# Redesigning a minibinder against a bacterial tautomerase, swap by swap

Our target is a tautomerase from bacteria, and our binder is a 93-residue minibinder. Here are the two chains we start from.

Target sequence: MIATPCPQSKTTDINPHGQKGKSMPFVTVKMLDGRTPEQKRRLVSAITDAVVEICGAKPEGTMVVIEDIARDHWSRGGVMISDR

Starting binder sequence: MEEEKEKIIYYKRANLFLFRRWKDVEKIAEEFADEMEKETGEEVIIIEIEIDGDGYMFALLFDDDEGDFEKRFKALKKVAKKYGIENVELRED

Backbone model:
Amino acid sequence: MIATPCPQSKTTDINPHGQKGKSMPFVTVKMLDGRTPEQKRRLVSAITDAVVEICGAKPEGTMVVIEDIARDHWSRGGVMISDR
Amino acid sequence: MEEEKEKIIYYKRANLFLFRRWKDVEKIAEEFADEMEKETGEEVIIIEIEIDGDGYMFALLFDDDEGDFEKRFKALKKVAKKYGIENVELRED
């Protein structure tokens, strides 16, 4: 397990200074299926704000893609969420 | 200046709470979700947010868009305190 919250792949590219933000972040959101289009609109809005704040990105250059995962395509401990 | 401590940001419009600067969040995200479900009685969805080239974050989302905000936010602060997090911020819009 090597996951970290907003890890630093480069020391200044994810920074609190605010001067880094010229990149075009590509954000992928994985979640269980079931959200409505309206929920998704609010979700991407909130995630964009978070990425802008945390990574110093520009909102207009921040791309967010949602991957809906069916409950029978997502497992934990070898058991599909659909079987729980 | 932004805080250097661990914090949780609750985005009210999306019913989403995001873990910031939380060490080992992957390890504890499931436990936190379980505690939130126990405290609120509502299903909580774990969301993985991958930022290409920069890493990833975890967030939790309440499954029901129409839930009770006051109950949710109170529960969030209570559960966060169990994990030593006093800084829980609310984003109204």

The site on the target has three parts. One is a helix running roughly from Gln39 to Cys55, with a greasy side (Leu43, Ala46, Ala50, Ile54) and charged residues (Arg42, Asp49, Glu53). Next comes a strand from Phe26 to Leu32. Around these sit loops carrying Pro5, Cys6, Lys22 and several arginines: Arg35, Arg71, Arg76.

The starting binder lays its third strand along the target's strand, with backbone hydrogen bonds from Glu48, Glu50 and Asp52 to the target's Lys30, Thr28 and Phe26. Its Tyr11, Arg13 and Leu16 face the helix.

Every structure and every binding effect described here is computed; none has been measured. Each variant is built on the current lead, meaning the best design so far, and is compared with it.

## Tyr11Arg with Leu16Met

Two swaps on neighboring strands of the binder. Tyr11 rests against the target's Ala46 and Ala50, and Leu16 against its Leu43. One swap brings in a positive charge; the other keeps a greasy side chain.

Predicted binding is reduced, so the starting design remains the current lead. Arg11 forms a salt bridge with the target's Glu53 but gives up the alanines, while Met16 still touches Leu43. Nearby, the binder's Arg13 loses its contacts with Ser45. A likely reason is that one new charge pair doesn't repay those losses, though the two swaps can't be separated.

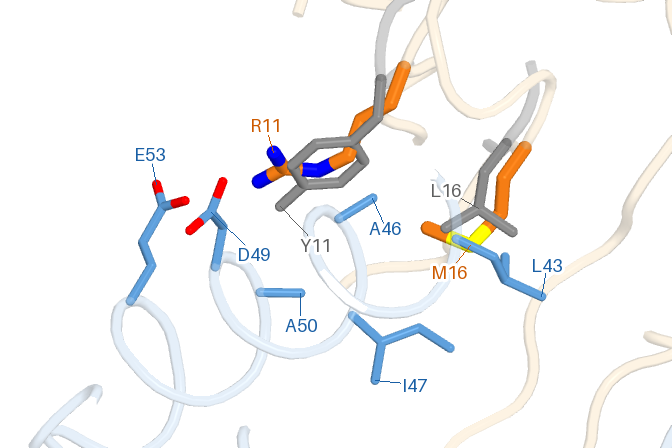
Tyr11Arg and Leu16Met with the target's Leu43, Ala46, Ala50 and Glu53; old side chains are gray, new ones orange and target residues blue. Throughout, dashed lines are the polar contacts of just the one model drawn; the text follows the consensus of the predictions, so the two can differ.

## Ile49Thr with Glu50Gln

Now the binder's third strand. Ile49 packs against the target's Ile47. Glu50 shares a backbone hydrogen bond with Thr28 and pairs its charge with Lys30.

This variant is predicted to impair binding severely, and the current lead stays. The binder shifts on the target: Thr49 now meets Val27, Gln50 only grazes Phe26, and the distant salt bridge between the binder's Glu30 and the target's Arg76 disappears. Plausibly, losing a greasy side chain and a negative charge together weakens this strand's hold, but we can't say which matters more.

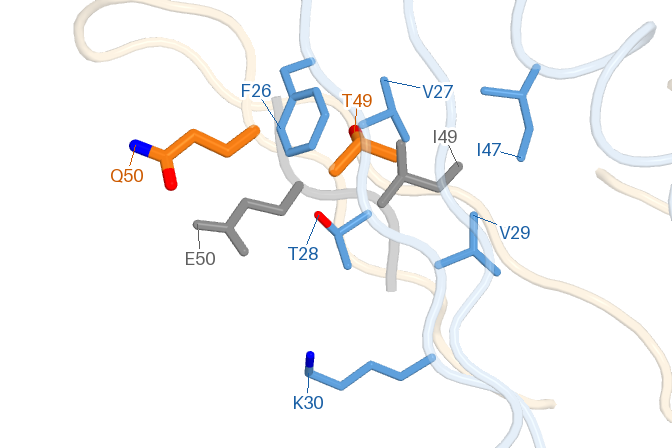
Ile49Thr and Glu50Gln beside the target's strand residues Phe26 to Lys30 and its Ile47.

## Ile9Val

Ile9 sits on the binder's first strand and has no lasting contact with the target. The swap trims it slightly, from one greasy side chain to a smaller one.

Predicted binding is improved, and this variant becomes the current lead. Val9 doesn't touch the target either. The one new contact is made elsewhere, by the binder's Met57 against Pro5. The contacts don't really explain the gain; an effect within the binder itself is possible, but that is a guess.

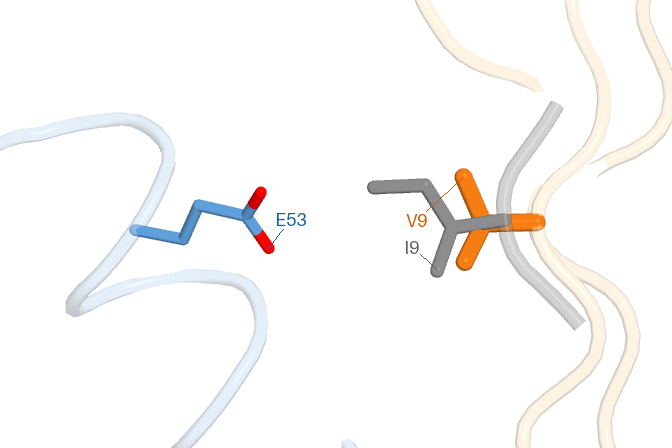
Ile9Val, with the target's Glu53 drawn nearby.

## Phe17Ala with Gly55Met

Phe17, on the second strand, makes no steady contact with the target. Gly55, on the fourth, just brushes Pro5 and Pro7. One swap removes a large aromatic ring, and the other adds a long, greasy side chain.

The pair brings a predicted gain, and both swaps are carried forward in the new current lead. Met55 now settles against the target's Cys6 and Pro7, while Met57 loses Pro5. Giving this greasy patch a side chain where glycine has none may help, but the loss of Phe17 could matter just as much.

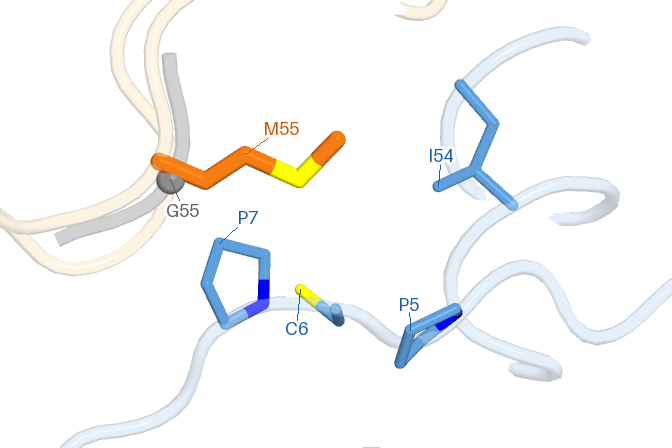
Gly55Met near the target's Pro5, Cys6, Pro7 and Ile54.

## Asn15Gln

Asn15 is on the second strand, without a steady target contact. Glutamine is the same kind of polar side chain, one carbon longer.

Predicted binding is unchanged, and the current lead stays. Gln15 doesn't reach the target, although a hydrogen bond between the binder's Asp63 and the target's Gln39 is lost. The likely reason is simple: a similar side chain, at a place the target doesn't feel.

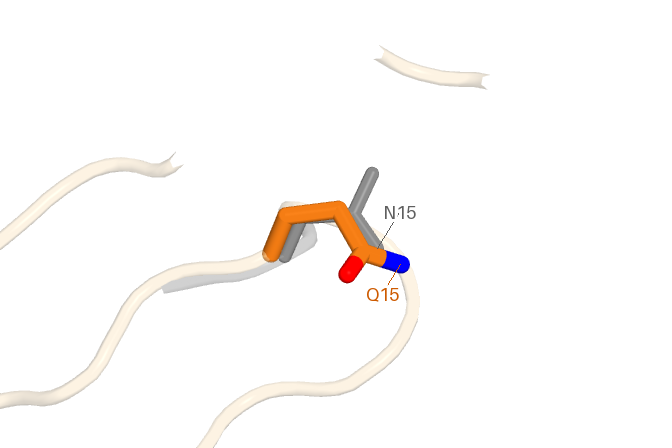
Asn15Gln, with no target residue close enough to be drawn.

## Glu4Ser with Arg20Asp

Glu4, in a loop near the binder's start, packs on the target's Ile2. Arg20, on the second strand, pairs with Glu53 and lies against Ile54. The second swap reverses a charge.

Predicted binding holds level, so neither swap is kept. Ser4 has no steady contact, and Asp20 still touches Ile54 but can't pair with Glu53, since both are negative. Perhaps the Arg20 salt bridge contributes little here, unless one swap is masking the other.

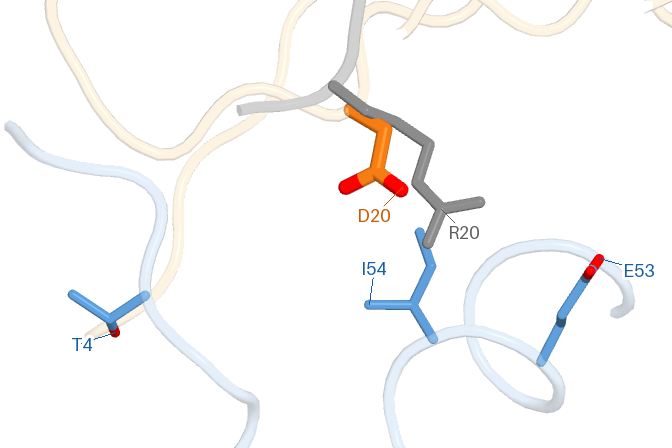
Arg20Asp with the target's Thr4, Glu53 and Ile54.

## Arg13Lys with Ala14Gln

Both residues sit in the loop facing the target's helix. The side chain of Arg13 hydrogen-bonds to Ser45, both side chain and backbone, packs on Ala46 and pairs with Asp49. Ala14 packs on Arg42.

Predicted binding is weaker, and the current lead is untouched. Lys13 keeps only a hydrogen bond from its own backbone to Arg42. Gln14 packs on Arg42 and Ala46. Lysine has the same charge as arginine but fewer groups for hydrogen bonding, which may account for the loss, though Ala14Gln may share the blame.

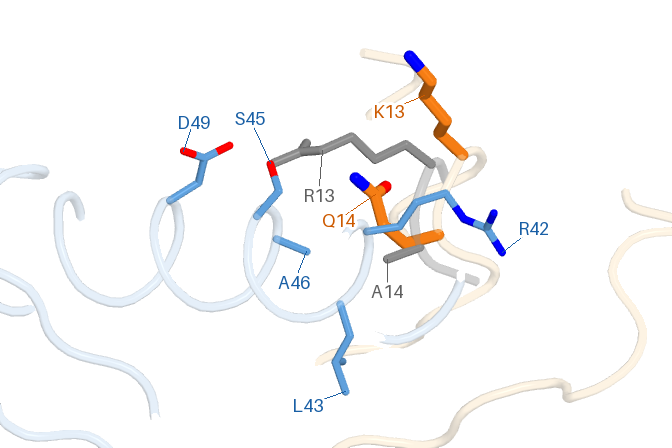
Arg13Lys and Ala14Gln against the target's Arg42, Ser45, Ala46 and Asp49.

## Arg21Ala

Arg21 lies in a loop and only skims the target's Thr4. The swap removes its charge and most of its length.

There is no predicted change, and the current lead stays. Ala21 has no steady contact with the target. Since the arginine had so little to hold, there was probably little to lose.

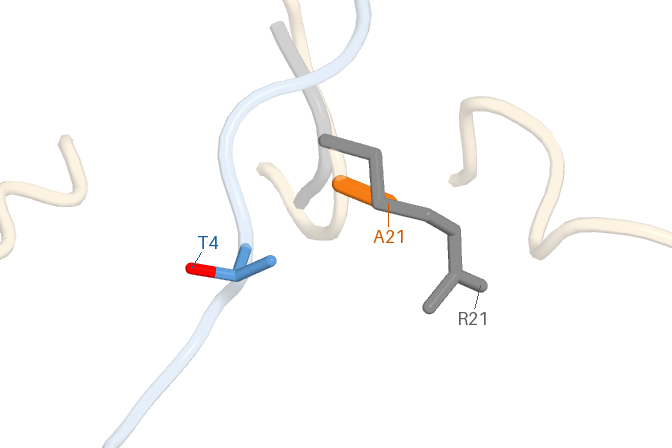
Arg21Ala with the target's Thr4.

## Leu16Trp with Arg20Val

Back to the second strand. Leu16 packs on the target's Leu43, and Arg20 again pairs with Glu53 and rests on Ile54. One swap adds a large aromatic side chain; the other replaces a charge with a small greasy one.

The predicted loss is large, and the current lead stands. Trp16 actually touches more of the helix, reaching Leu43, Ala46 and Ile47, but the whole binder shifts, and Val20 barely meets Ile54. The tryptophan may be too bulky for this tight spot, though the swaps were made together.

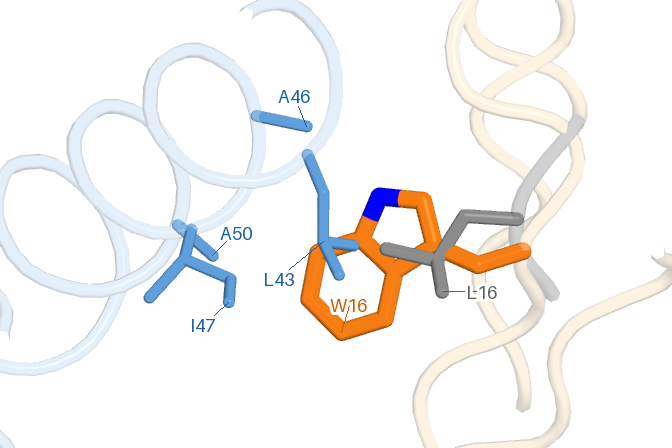
Leu16Trp against the target's Leu43, Ala46, Ile47 and Ala50.

## Asp54Arg

Asp54 begins the fourth strand and packs on the target's Pro7. This swap turns a negative side chain into a long positive one.

Predicted binding is about the same, and the current lead remains. Arg54 finds no steady partner. Proline carries no charge, so it offers nothing for either sign to pair with, which fits the flat result.

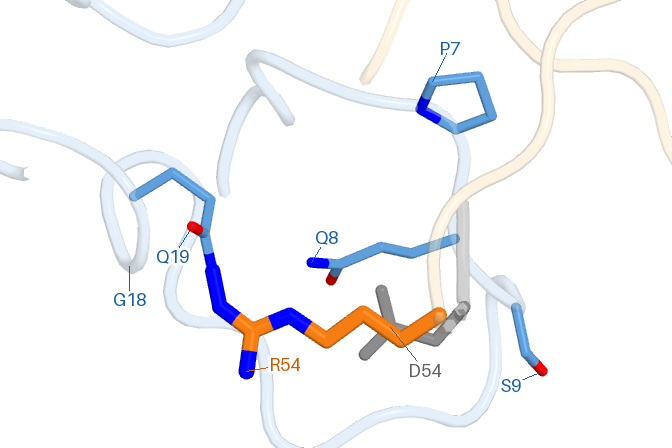
Asp54Arg near the target's Pro7, Gln8, Ser9, Gly18 and Gln19.

## Asp54Lys

The same position and starting contact, now with lysine.

Again, predicted binding doesn't move, and the current lead is kept. Lys54 still packs on Pro7, and the binder's Glu48 gains packing on the target's Lys30. With or without the Pro7 contact, a positive charge here seems tolerated but not rewarded.

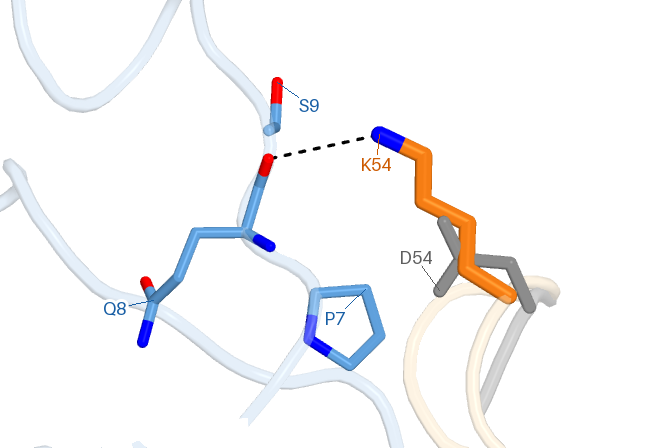
Asp54Lys near the target's Pro7, Gln8 and Ser9.

## Ile47Val

Ile47 sits on the third strand, packed against the target's Met31 and Leu43. The swap shortens it by one carbon.

Predicted binding is stronger, and this variant becomes the current lead. Val47 keeps Met31 but loses Leu43, and the hydrogen bond between Asp63 and Gln39 goes too. With fewer contacts listed, the interface doesn't explain the gain. Valine does suit strands well, which may be part of it.

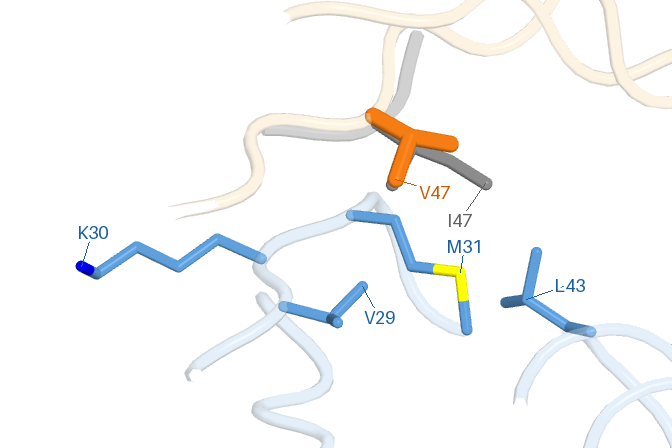
Ile47Val with the target's Val29, Lys30, Met31 and Leu43.

## Asp65Pro

Asp65, in a loop, forms a salt bridge with the target's Arg42. Proline removes the charge and stiffens the backbone.

Predicted binding is unchanged, and the current lead stays. Pro65 packs on Gln39 instead, while the binder's Arg13 loses Ser45 packing and Ile51 loses Cys55. The new contact may offset the lost charge pair.

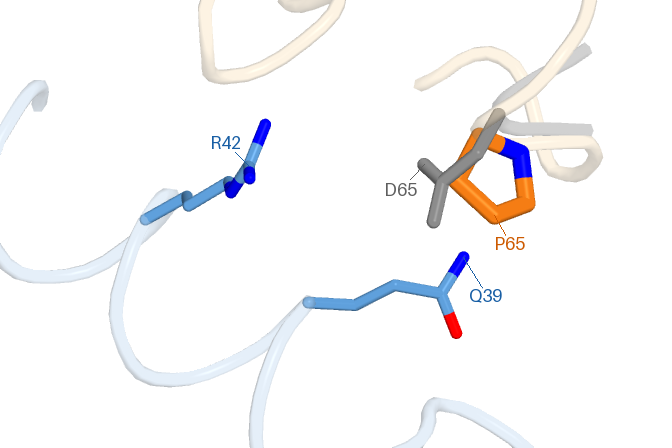
Asp65Pro with the target's Gln39 and Arg42.

## Glu3Tyr with Leu61Gln

Glu3 is in the opening loop, with no steady target contact. Leu61, on the fourth strand, packs on the target's Arg35.

Predicted binding is reduced, and the current lead holds. Tyr3 finds nothing steady, and Gln61 merely grazes Met31, Arg35, Gln39 and Leu43. Asp65 gains a hydrogen bond to Gln39, but Ile51 loses Cys55. Swapping a greasy side chain for a polar one is a plausible cause, though Glu3Tyr is also present.

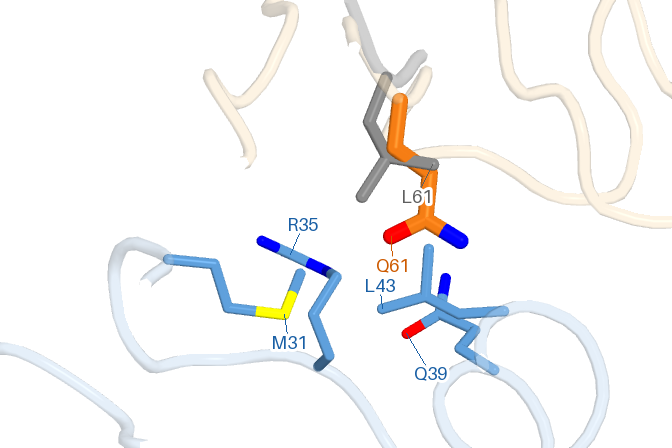
Leu61Gln, from the paired variant, with the target's Met31, Arg35, Gln39 and Leu43.

## Leu61Gln

Here the Leu61 swap stands alone, starting from the same packing on Arg35.

It is predicted to impair binding by itself, so the current lead stays. Gln61 again only grazes its neighbors. Asp65 gains its bond to Gln39, while Arg13 loses Ala46 and Glu48 loses its salt bridge with Lys30. This spot probably favors a greasy side chain over a polar one.

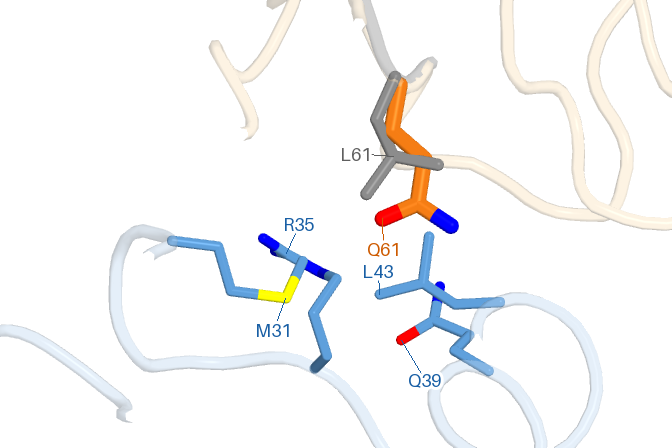
Leu61Gln alone, with the target's Met31, Arg35, Gln39 and Leu43.

## Glu50Ile with Asp52Phe

Glu50 shares its backbone hydrogen bond with Thr28. Asp52 does more: it pairs with Lys22, and both its backbone and its side chain hydrogen-bond to the backbone of Phe26. Both swaps replace negative charge with greasy bulk.

The result is a predicted loss, and the current lead is retained. Both backbone pairings survive, and Phe52 packs on Met24 and Pro25, but the Lys22 salt bridge is gone, as is the one between Glu48 and Lys30. Losing negative charge beside lysines is a likely reason, with the share of each swap unknown.

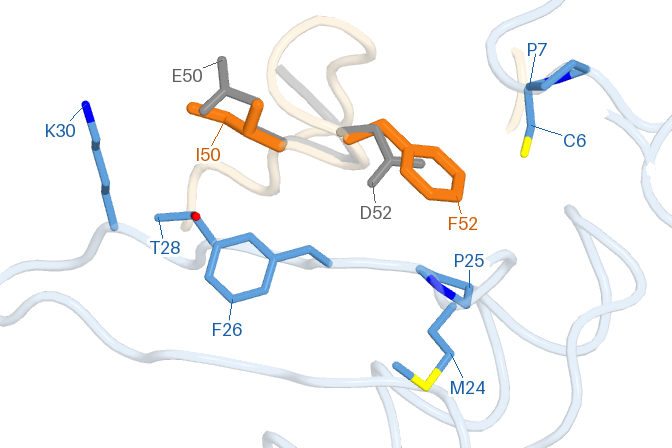
Glu50Ile and Asp52Phe with the target's Met24, Pro25, Phe26, Thr28 and Lys30.

## The final design

The overall best is the variant that introduced Ile47Val. It also carries Ile9Val, Phe17Ala and Gly55Met, and its predicted binding is far stronger than the starting design's.

Final binder sequence: MEEEKEKIVYYKRANLALFRRWKDVEKIAEEFADEMEKETGEEVIIVEIEIDGDMYMFALLFDDDEGDFEKRFKALKKVAKKYGIENVELRED

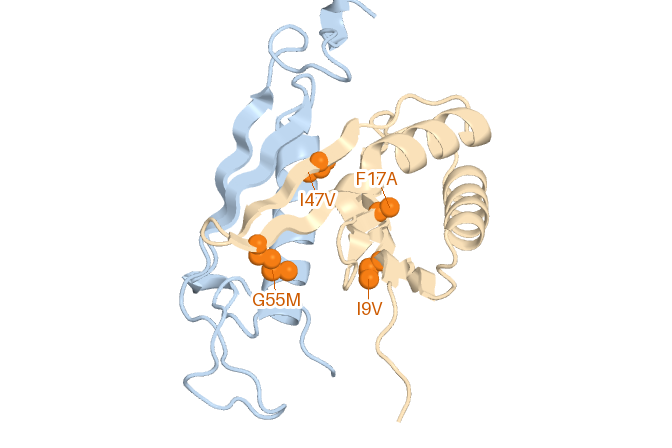
The whole final complex, target pale blue and binder pale orange, with the side chains that differ from the start shown as orange spheres.

## What this target wants from a binder

Against the target's helix, the predictions favor keeping Tyr11 and Leu16 as moderate-sized greasy contacts, and Arg13 as an arginine that can reach Ser45 and Asp49. Every variant that changed them fared worse, but always with a second swap present.

Along the target's strand, they favor a greasy residue at 49 and negative ones at 50 and 52, near Lys30 and Lys22. That evidence also comes from paired swaps. Valine at 47 is better supported, having been tested alone, as is leucine at 61, where glutamine is predicted to hurt. Near Pro5, Cys6 and Pro7, methionine at 55 looks useful, with its credit shared with Phe17Ala.

The target's arginines sit opposite acidic binder residues: Glu30 and Asp34 near Arg76, Glu43 near Arg71, Asp63 near Arg35. These pairs make chemical sense but were never tested directly. Nor is every salt bridge essential: Asp65 can become proline at no predicted cost.

Positions 15, 21 and 54 appear free to vary in the ways tried. Position 20 is less clear, neutral as aspartate in one pair and part of a large loss as valine in another. Position 9 is a reminder that a residue without target contacts can still matter.

What to avoid, then, is polar substitution at greasy contacts, loss of negative charge beside the lysines, and extra bulk against the helix, that last point resting on a single paired variant.